# Designing an antibody against DNA gyrase subunit A

The target is DNA gyrase subunit A from *Aeromicrobium duanguangcaii*: MRRHREPSHAEMLAQATDRLHIMQALDSALERWPEVSALAWEAESTEEFITQLGELLGIDETQATAVADLQLRRIPREQRAWIRAQVDEIKVELAHLRSTDPT

The starting antibody Fv, with heavy (HC) and light (LC) chains each numbered sequentially: VH: QVQLVQSGAEVKKPGSSVKVSCKASGGKISRGRIGWVRQAPGQGLEWVGSVLVVLGKANYARKFQGRVTITADKSSNIAYMELTSLRFEDTAVYYCARRERLKDPGEKRPLKFGMAVWGQGTTVTVSS VL: QSALTQPPSASGSPGQSVTISCTGTYNDIGDDSSVSWYQQHAGKVPKLMIFEDSNRPSGVPDRFSGSKSGNTASLTVSGLQAEDEADYYCSSFINKQKIEVFGGGTKLTVL

Predicted structure:
């Protein structure tokens, strides 16, 4: 049985930053879902779709790939609100971690 | 290699309209955002507006809002800029340019963009 | 009346370096913007030299470099050559609004 190691302050910062990076892109895409879905419909390939997402939302390739992997079940209002709440929660976590830097 | 070829020079009277075309060859007009930039004689570059071709969504400089319409036709591979209520100060060379995904040599999978492909320009002269 | 401020002229001797500045408000140059630089020889169409603050398109020599700090972007041309004599324009693409603004231009003279 593998014992859980507590992450360092730096590791917690990096993990929260990475999560926020992805979740902000999902939140942006869901806020503009009609435009995102139109890009998906009009694109001739997944590569073109990811490129157009990058331009539309101002996001990087990792973020655009995460948006392209969104499930349709995330579109309803409750699900969009939940994702927005996760973004807000992560921002609060980051603010706390930055204010409590032990160094 | 994508090229943008624009319609020919125009001479117009004040109060009239002009519609400039911008045709892509060697690639798709829909691969990005088509911008329009003008340059009056002896002056600098001035952004007029753009259209995201795949969605047909345009954005305009505030100065031109209400007088300019920027569109694109994916099937003919042509973008258009129409400027109405022409004034003498609208005399300029009008360029189209495609804002598209670009790579810095050595970078993998970048999602970075720039206006790298420019049309030859269309001279519009407003004269009475 | 340009949204971005550039010096109207700059000069240098062959082999030297010249830096051209481009300053805007926080709304025009900042975290939500992408700065480009264009070279224009007399009677020619503009050529993209720098995109997204510091990147060079294929075919642009590495003696052209760009940077952005705060509300100011800079183009540095090192190892000046006679063919670098041209007008240079900065632009800022404001990502949220999908609008673009240009600087007034800088005439670079190679002495």
């Amino acid at each position: 049985m593998r014992r859980h190691r507590e992450p360092s302050h730096a590791e917690m910062l990096a993990q929260a930053t990475d999560r926020l990076h992805i979740m902000q892109a999902l939140d942006s895409a869901l806020e503009r879902w009609p435009e995102v879905s139109a890009l998906a419909w009009e694109a001739e390939s997944t590569e073109e779709f990811i490129t157009q997402l990058g331009e539309l939302l101002g996001i990087d390739e990792t973020q655009a790939t995460a948006v392209a992997d969104l499930q349709l079940r995330r579109i309803p209002r409750e699900q969009r609100a939940w994702i927005r709440a996760q973004v807000d929660e992560i921002k609060v976590e980051l603010a706390h971690l930055r204010s409590t830097d032990p160094t | 290699q994508v090229q943008l070829v624009q319609s020919g020079a125009e001479v117009k009277k004040p109060g009239s309209s002009v519609k400039v075309s911008c045709k892509a060859s060697g690639g798709k007009i829909s691969r990005g955002r088509i911008g329009w930039v003008r340059q009056a004689p002896g002056q600098g570059l001035e952004w007029v507006g753009s259209v995201l071709v795949v969605l047909g969504k345009a954005n305009y400089a505030r100065k031109f809002q209400g007088r300019v319409t920027i569109t694109a036709d994916k099937s003919s591979n042509i973008a258009y800029m129409e400027l109405t209520s022409l004034r003498f100060e609208d005399t300029a060379v009008y360029y189209c340019a495609r804002r598209e995904r670009l790579k810095d040599p050595g970078e993998k999978r970048p999602l970075k963009f720039g206006m790298a492909v420019w049309g030859q320009g269309t001279t519009v002269t407003v004269s009475s | 009346q340009s949204a971005l401020t550039q010096p109207p002229s700059a000069s240098g001797s062959p082999g030297q370096s010249v830096t051209i500045s481009c300053t805007g408000t926080y709304n025009d140059i900042g975290d939500d913007s992408s700065v480009s630089w264009y070279q224009q020889h007399a009677g020619k169409v503009p050529k993209l030299m720098i995109f997204e603050d510091s990147n060079r398109p294929s075919g642009v020599p590495d003696r052209f470099s760009g940077s952005k700090s705060g509300n100011t972007a800079s183009l540095t041309v090192s190892g000046l050559q006679a063919e670098d004599e041209a007008d240079y324009y900065c632009s800022s693409f404001i990502n949220k609004q999908k609008i673009e603004v240009f600087g007034g231009g800088t005439k670079l003279t190679v002495l």

Every structure and change in binding here is predicted, not measured.

## HC p.Leu55Tyr, p.Pro110Ile and p.Phe113Ser

HC Leu55 rests on target Glu35, Ala38 and Leu39, Pro110 grazes Glu61, and Phe113 covers Thr51, Gly54 and Glu55. What happens when all three change?

Predicted binding is far weaker, so the parent sequence stays. No reliable pose emerges, perhaps because two hydrophobic contacts are disturbed together.

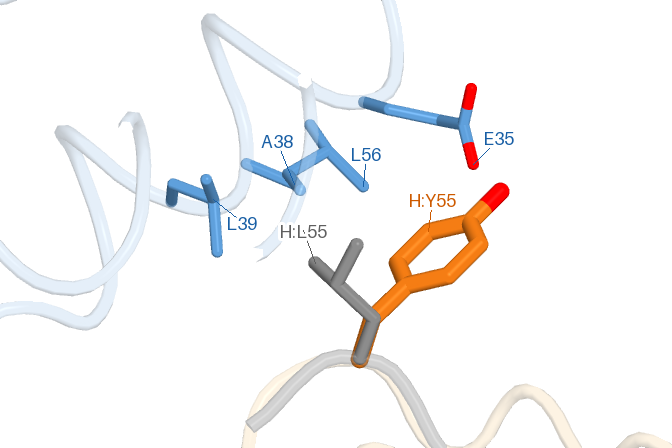
HC p.Leu55Tyr, overlaid on the parent's pose near target Glu35, Ala38 and Leu39, with the old side chain gray, the new orange and target residues blue. Only one of the repeated predictions is pictured each time, with dashes for its possible hydrogen bonds; the text follows the consensus of the predictions, so the two can differ.

## HC p.Ser30Lys and p.Pro110Thr, LC p.Asn95Gln

HC Ser30 hydrogen-bonds through its backbone to target Gln52, HC Pro110 skims Glu61, and LC Asn95 has no lasting partner. How does this mutant fare?

It is predicted to bind more tightly and becomes the parent sequence. Lys30 keeps the backbone bond, adding a salt bridge to Glu44 and a bond to Glu42's backbone. Gln95 reaches Glu55's backbone and Gly58, while Thr110 stays peripheral. Both longer side chains plausibly help, though neither is tested alone.

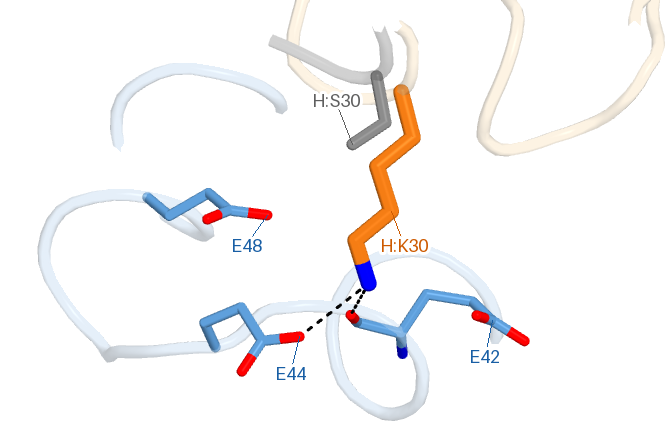
HC p.Ser30Lys beside target Glu42, Glu44 and Glu48.

## HC p.Phe113Tyr

HC Phe113 lies against target Thr51, Gly54 and Glu55. What does a hydroxyl change?

Predicted binding is about the same, and the swap is dropped. Tyrosine hydrogen-bonds to the Thr51 and Glu55 backbones but loses packing on Thr51, possibly an even trade.

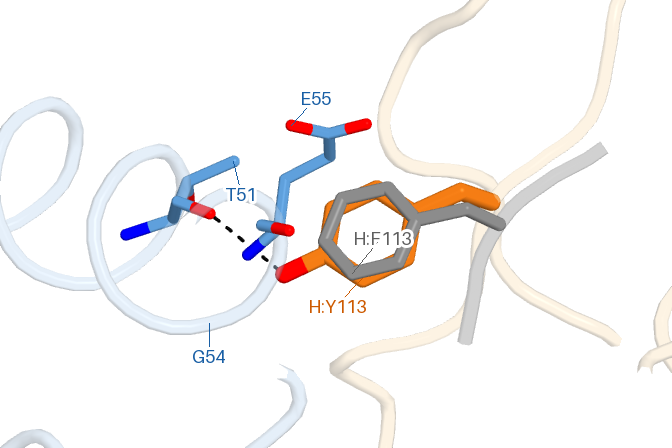
HC p.Phe113Tyr with target Thr51, Gly54 and Glu55.

## HC p.Lys30Ser, p.Leu55Met and p.Phe113Tyr

HC Lys30 engages target Glu42, Glu44 and Gln52, Leu55 touches Glu35, Ala38 and Leu39, and Phe113 covers Thr51, Gly54 and Glu55. What do these swaps do together?

The modelled interaction gets much weaker, and the parent sequence stands. Ser30 keeps only the Gln52 bond, and Met55 misses Ala38. Since Tyr113 alone is neutral, those losses are the likelier causes.

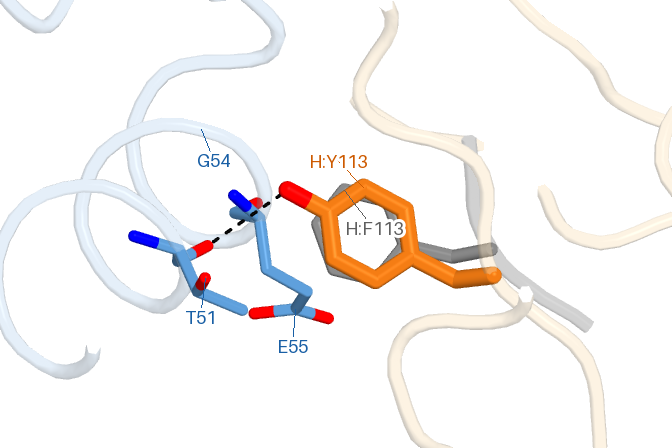
HC p.Phe113Tyr near target Thr51, Gly54 and Glu55.

## HC p.Leu52Pro, p.Leu55Pro and p.Lys57Arg

HC Leu52 brushes target Glu55 and Leu56, Leu55 sits on Glu35, Ala38 and Leu39, and Lys57 grazes Glu35. How does CDR-H2 respond?

This mutant is predicted to bind far more weakly and is discarded. It has no dependable pose; two prolines, which constrain the backbone, may distort the loop.

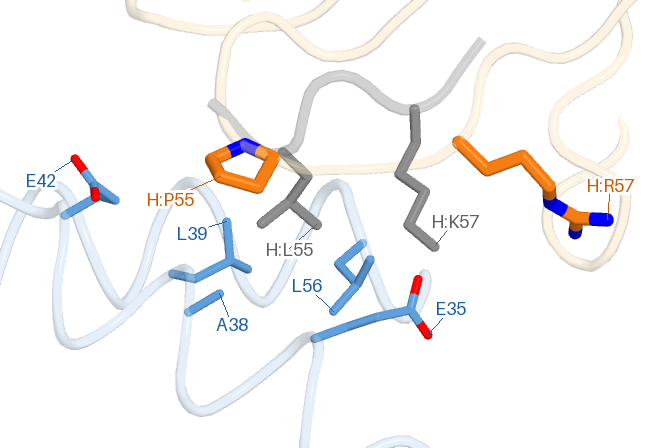
HC p.Leu55Pro and p.Lys57Arg near target Glu35, Ala38 and Leu39.

## HC p.Arg109Asn, LC p.Lys98Tyr

HC Arg109 skims target Glu61 and Thr62. LC Lys98 salt-bridges Glu55, bonds to the Glu55 and Leu56 backbones, and leans on Leu56. What follows from removing two positive charges?

The pair is predicted to boost binding and joins the parent sequence. Tyr98 gives up Glu55 but keeps Leu56 and hydrogen-bonds to Arg32, while LC Gln95 gains Leu56's backbone. Asn109 stays marginal. Tyrosine may suit Arg32's neighborhood better than a like-charged lysine, though the swaps are not separated.

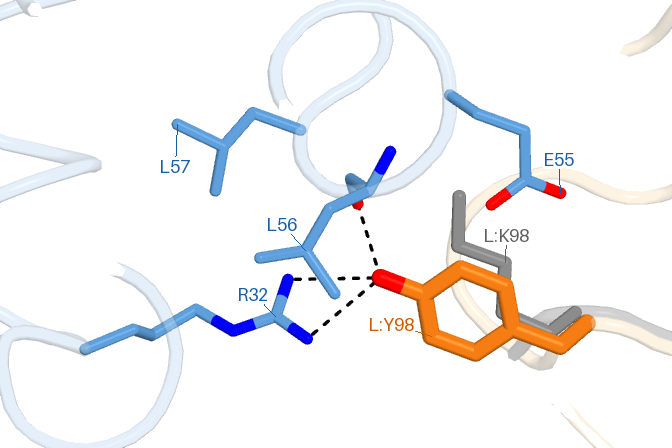
LC p.Lys98Tyr among target Arg32, Glu55 and Leu56.

## HC p.Lys103Tyr

HC Lys103, in CDR-H3, has no stable target contact. Does a ring make a difference?

Predicted binding hardly moves, so lysine stays. Tyrosine finds no lasting partner either, which probably explains the result.

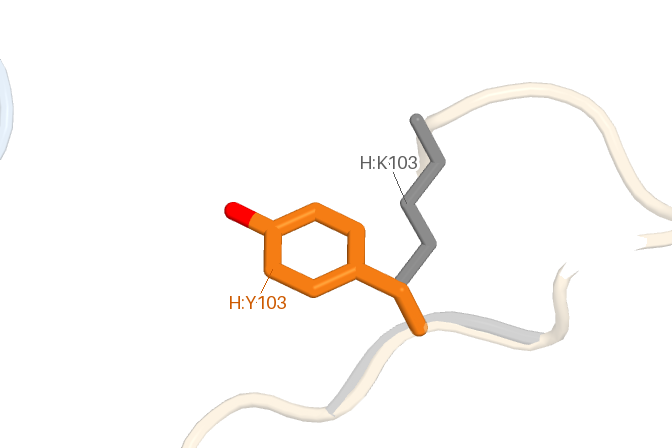
HC p.Lys103Tyr, with no target residue near enough to draw.

## HC p.Lys57Arg and p.Arg99Asn

HC Lys57 touches and salt-bridges target Glu35, while Arg99 pairs with Glu55. Where do these swaps lead?

The modelled interaction gets weaker, and neither is kept. Arg57 still pairs with Glu35 but approaches the positive Arg32, which loses its bond to LC Tyr98. Asn99 hydrogen-bonds to Glu55, yet that glutamate's salt bridges to HC positions 99 and 33 disappear. Repulsion and lost charge pairing may both contribute.

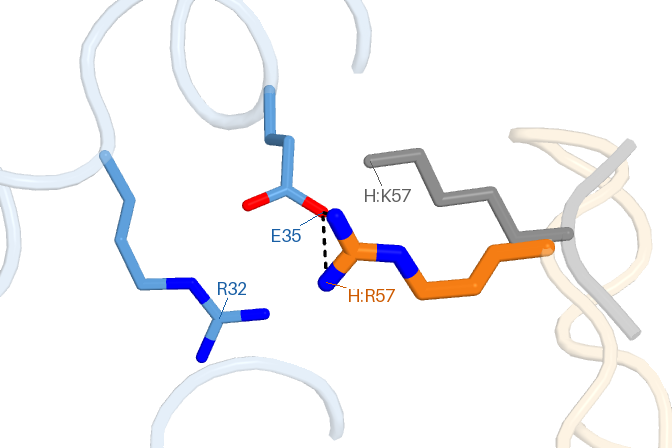
HC p.Lys57Arg beside target Arg32 and Glu35.

## HC p.Arg101Leu

HC Arg101 lies along target Thr51, hydrogen-bonds to it and salt-bridges Glu61. How does leucine compare?

The swap is predicted to diminish binding, so arginine remains. Leucine still touches Thr51 but makes neither polar link, and HC Leu111 slips off Thr51. Arginine's charged tip evidently matters here.

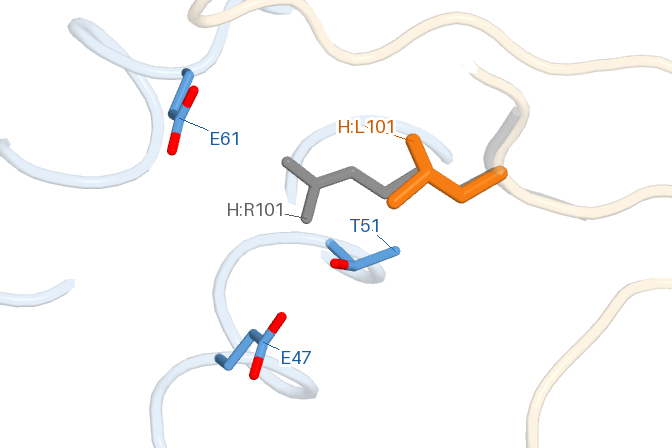
HC p.Arg101Leu near target Glu47, Thr51 and Glu61.

## HC p.Leu111Phe and p.Phe113Leu

HC Leu111 contacts target Thr51, Gly54, Asp60 and Glu61, next to Phe113 on Thr51, Gly54 and Glu55. What if they trade side chains?

Predicted binding is much weaker, leaving the parent sequence unchanged. Phe111 additionally reaches Ile50 and Ala64, but Leu113 holds only Glu55, and HC Arg99 loses its salt bridge. The ring's placement seems to matter more than the extra reach.

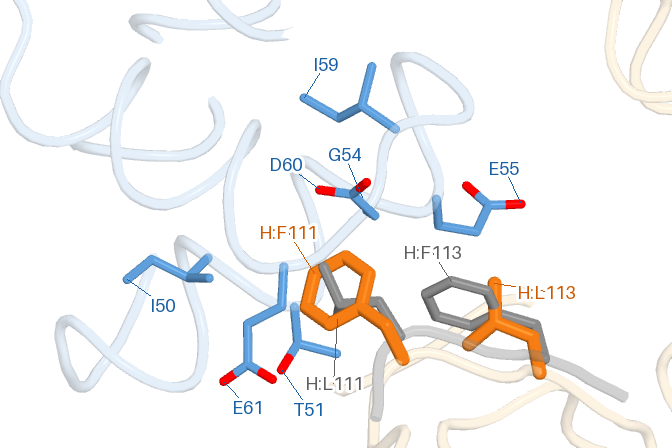
HC p.Leu111Phe and p.Phe113Leu against target Ile50, Thr51, Gly54, Glu55 and Glu61.

## HC p.Asn109Tyr and p.Phe113Arg

HC Asn109 brushes target Asp60 and Glu61, and Phe113 covers Thr51, Gly54 and Glu55. How do a ring and a charge fare here?

The modelled interaction becomes far weaker, and both swaps are dropped. Without a trustworthy pose, contacts cannot explain why, though arginine may substitute poorly for a ring lying over glycine.

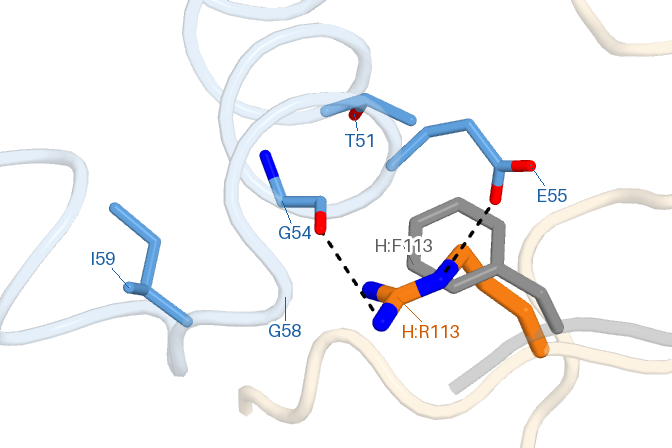
HC p.Phe113Arg near target Thr51, Gly54 and Glu55.

## HC p.Leu55Ser and p.Phe113Tyr

HC Leu55 now rests on target Glu35 and Leu39, with Phe113 still on Thr51, Gly54 and Glu55. What do two hydroxyl-bearing residues bring?

The mutant is predicted to bind much more weakly, settles into no reliable pose and is set aside. Tyr113 is tolerated in an earlier parent, so losing leucine's hydrophobic bulk is the likelier cause.

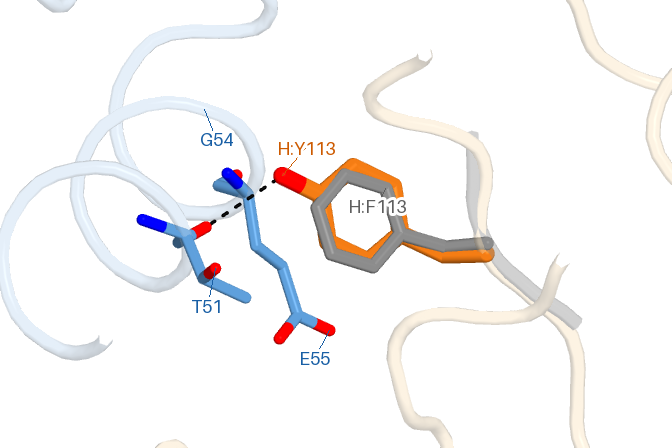
HC p.Phe113Tyr alongside target Thr51, Gly54 and Glu55.

## HC p.Val54Gly and p.Thr110Glu

HC Val54 nestles against target Leu39 and Glu42, while Thr110 grazes Glu61. What is the effect of swapping both?

Predicted binding is weaker, so the parent sequence holds. Gly54 loses valine's contacts, Glu110 stays marginal, and HC Arg31's salt bridge to Glu48 disappears. Lost packing or an added acid near Glu61 could be responsible.

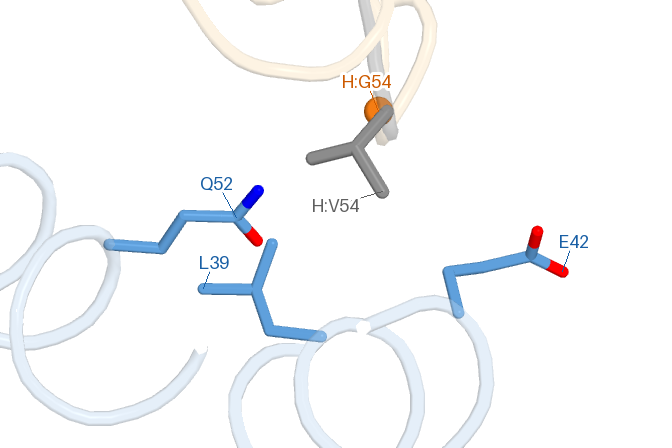
HC p.Val54Gly near target Leu39, Glu42 and Gln52.

## HC p.Leu52Gln

HC Leu52 only brushes target Glu55 and Leu56. How does a polar side chain compare?

The modelled interaction gets stronger, and the swap is kept. The glutamine hydrogen-bonds to the target's own Gln52, and HC Arg33 settles against Glu55, although HC Lys57 loses packing on Glu35. An underused leucine apparently gives way to a well-placed polar partner.

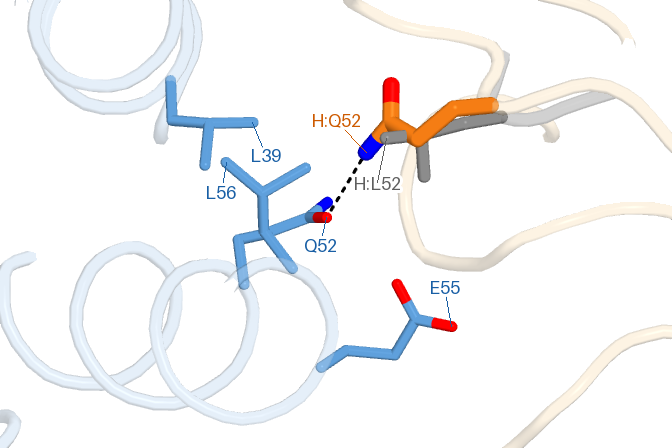
HC p.Leu52Gln among target Leu39, Gln52, Glu55 and Leu56.

## The resulting design

The best design carries HC p.Ser30Lys, p.Leu52Gln, p.Arg109Asn and p.Pro110Thr, with LC p.Asn95Gln and p.Lys98Tyr. It is predicted to bind far more tightly than the start: VH: QVQLVQSGAEVKKPGSSVKVSCKASGGKIKRGRIGWVRQAPGQGLEWVGSVQVVLGKANYARKFQGRVTITADKSSNIAYMELTSLRFEDTAVYYCARRERLKDPGEKNTLKFGMAVWGQGTTVTVSS VL: QSALTQPPSASGSPGQSVTISCTGTYNDIGDDSSVSWYQQHAGKVPKLMIFEDSNRPSGVPDRFSGSKSGNTASLTVSGLQAEDEADYYCSSFIQKQYIEVFGGGTKLTVL

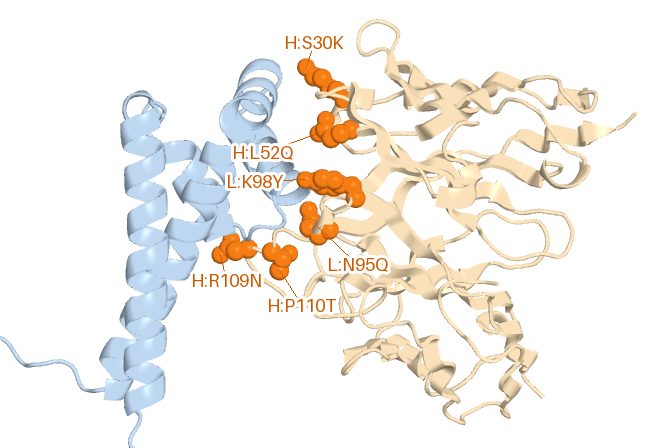
The final complex, with the target pale blue, the binder pale orange and changed side chains as orange spheres.

## What does this target want?

The predictions favor positive side chains facing its glutamates: HC Lys30 at Glu42 and Glu44, Arg31 at Glu48, Arg33 and Arg99 at Glu55, Lys57 at Glu35, framework Lys74 at Glu42, and Arg101 at Glu61.

They also favor hydrophobic HC Val54 and Leu55 along the helix bearing Glu35 and Leu39, with Leu111 and an aromatic residue at 113 over Gly54. Neutral hydrogen bonders suit HC 52, facing target Gln52, and LC 95 and 98, around target Leu56.

They argue against crowding target Arg32 with positive charge, removing the salt bridges of HC Arg99 or Arg101, shrinking HC Val54, and putting prolines in CDR-H2. Every mutant that replaces HC Leu55, or removes the ring at 113, is predicted to bind far more weakly, although each also carries other swaps.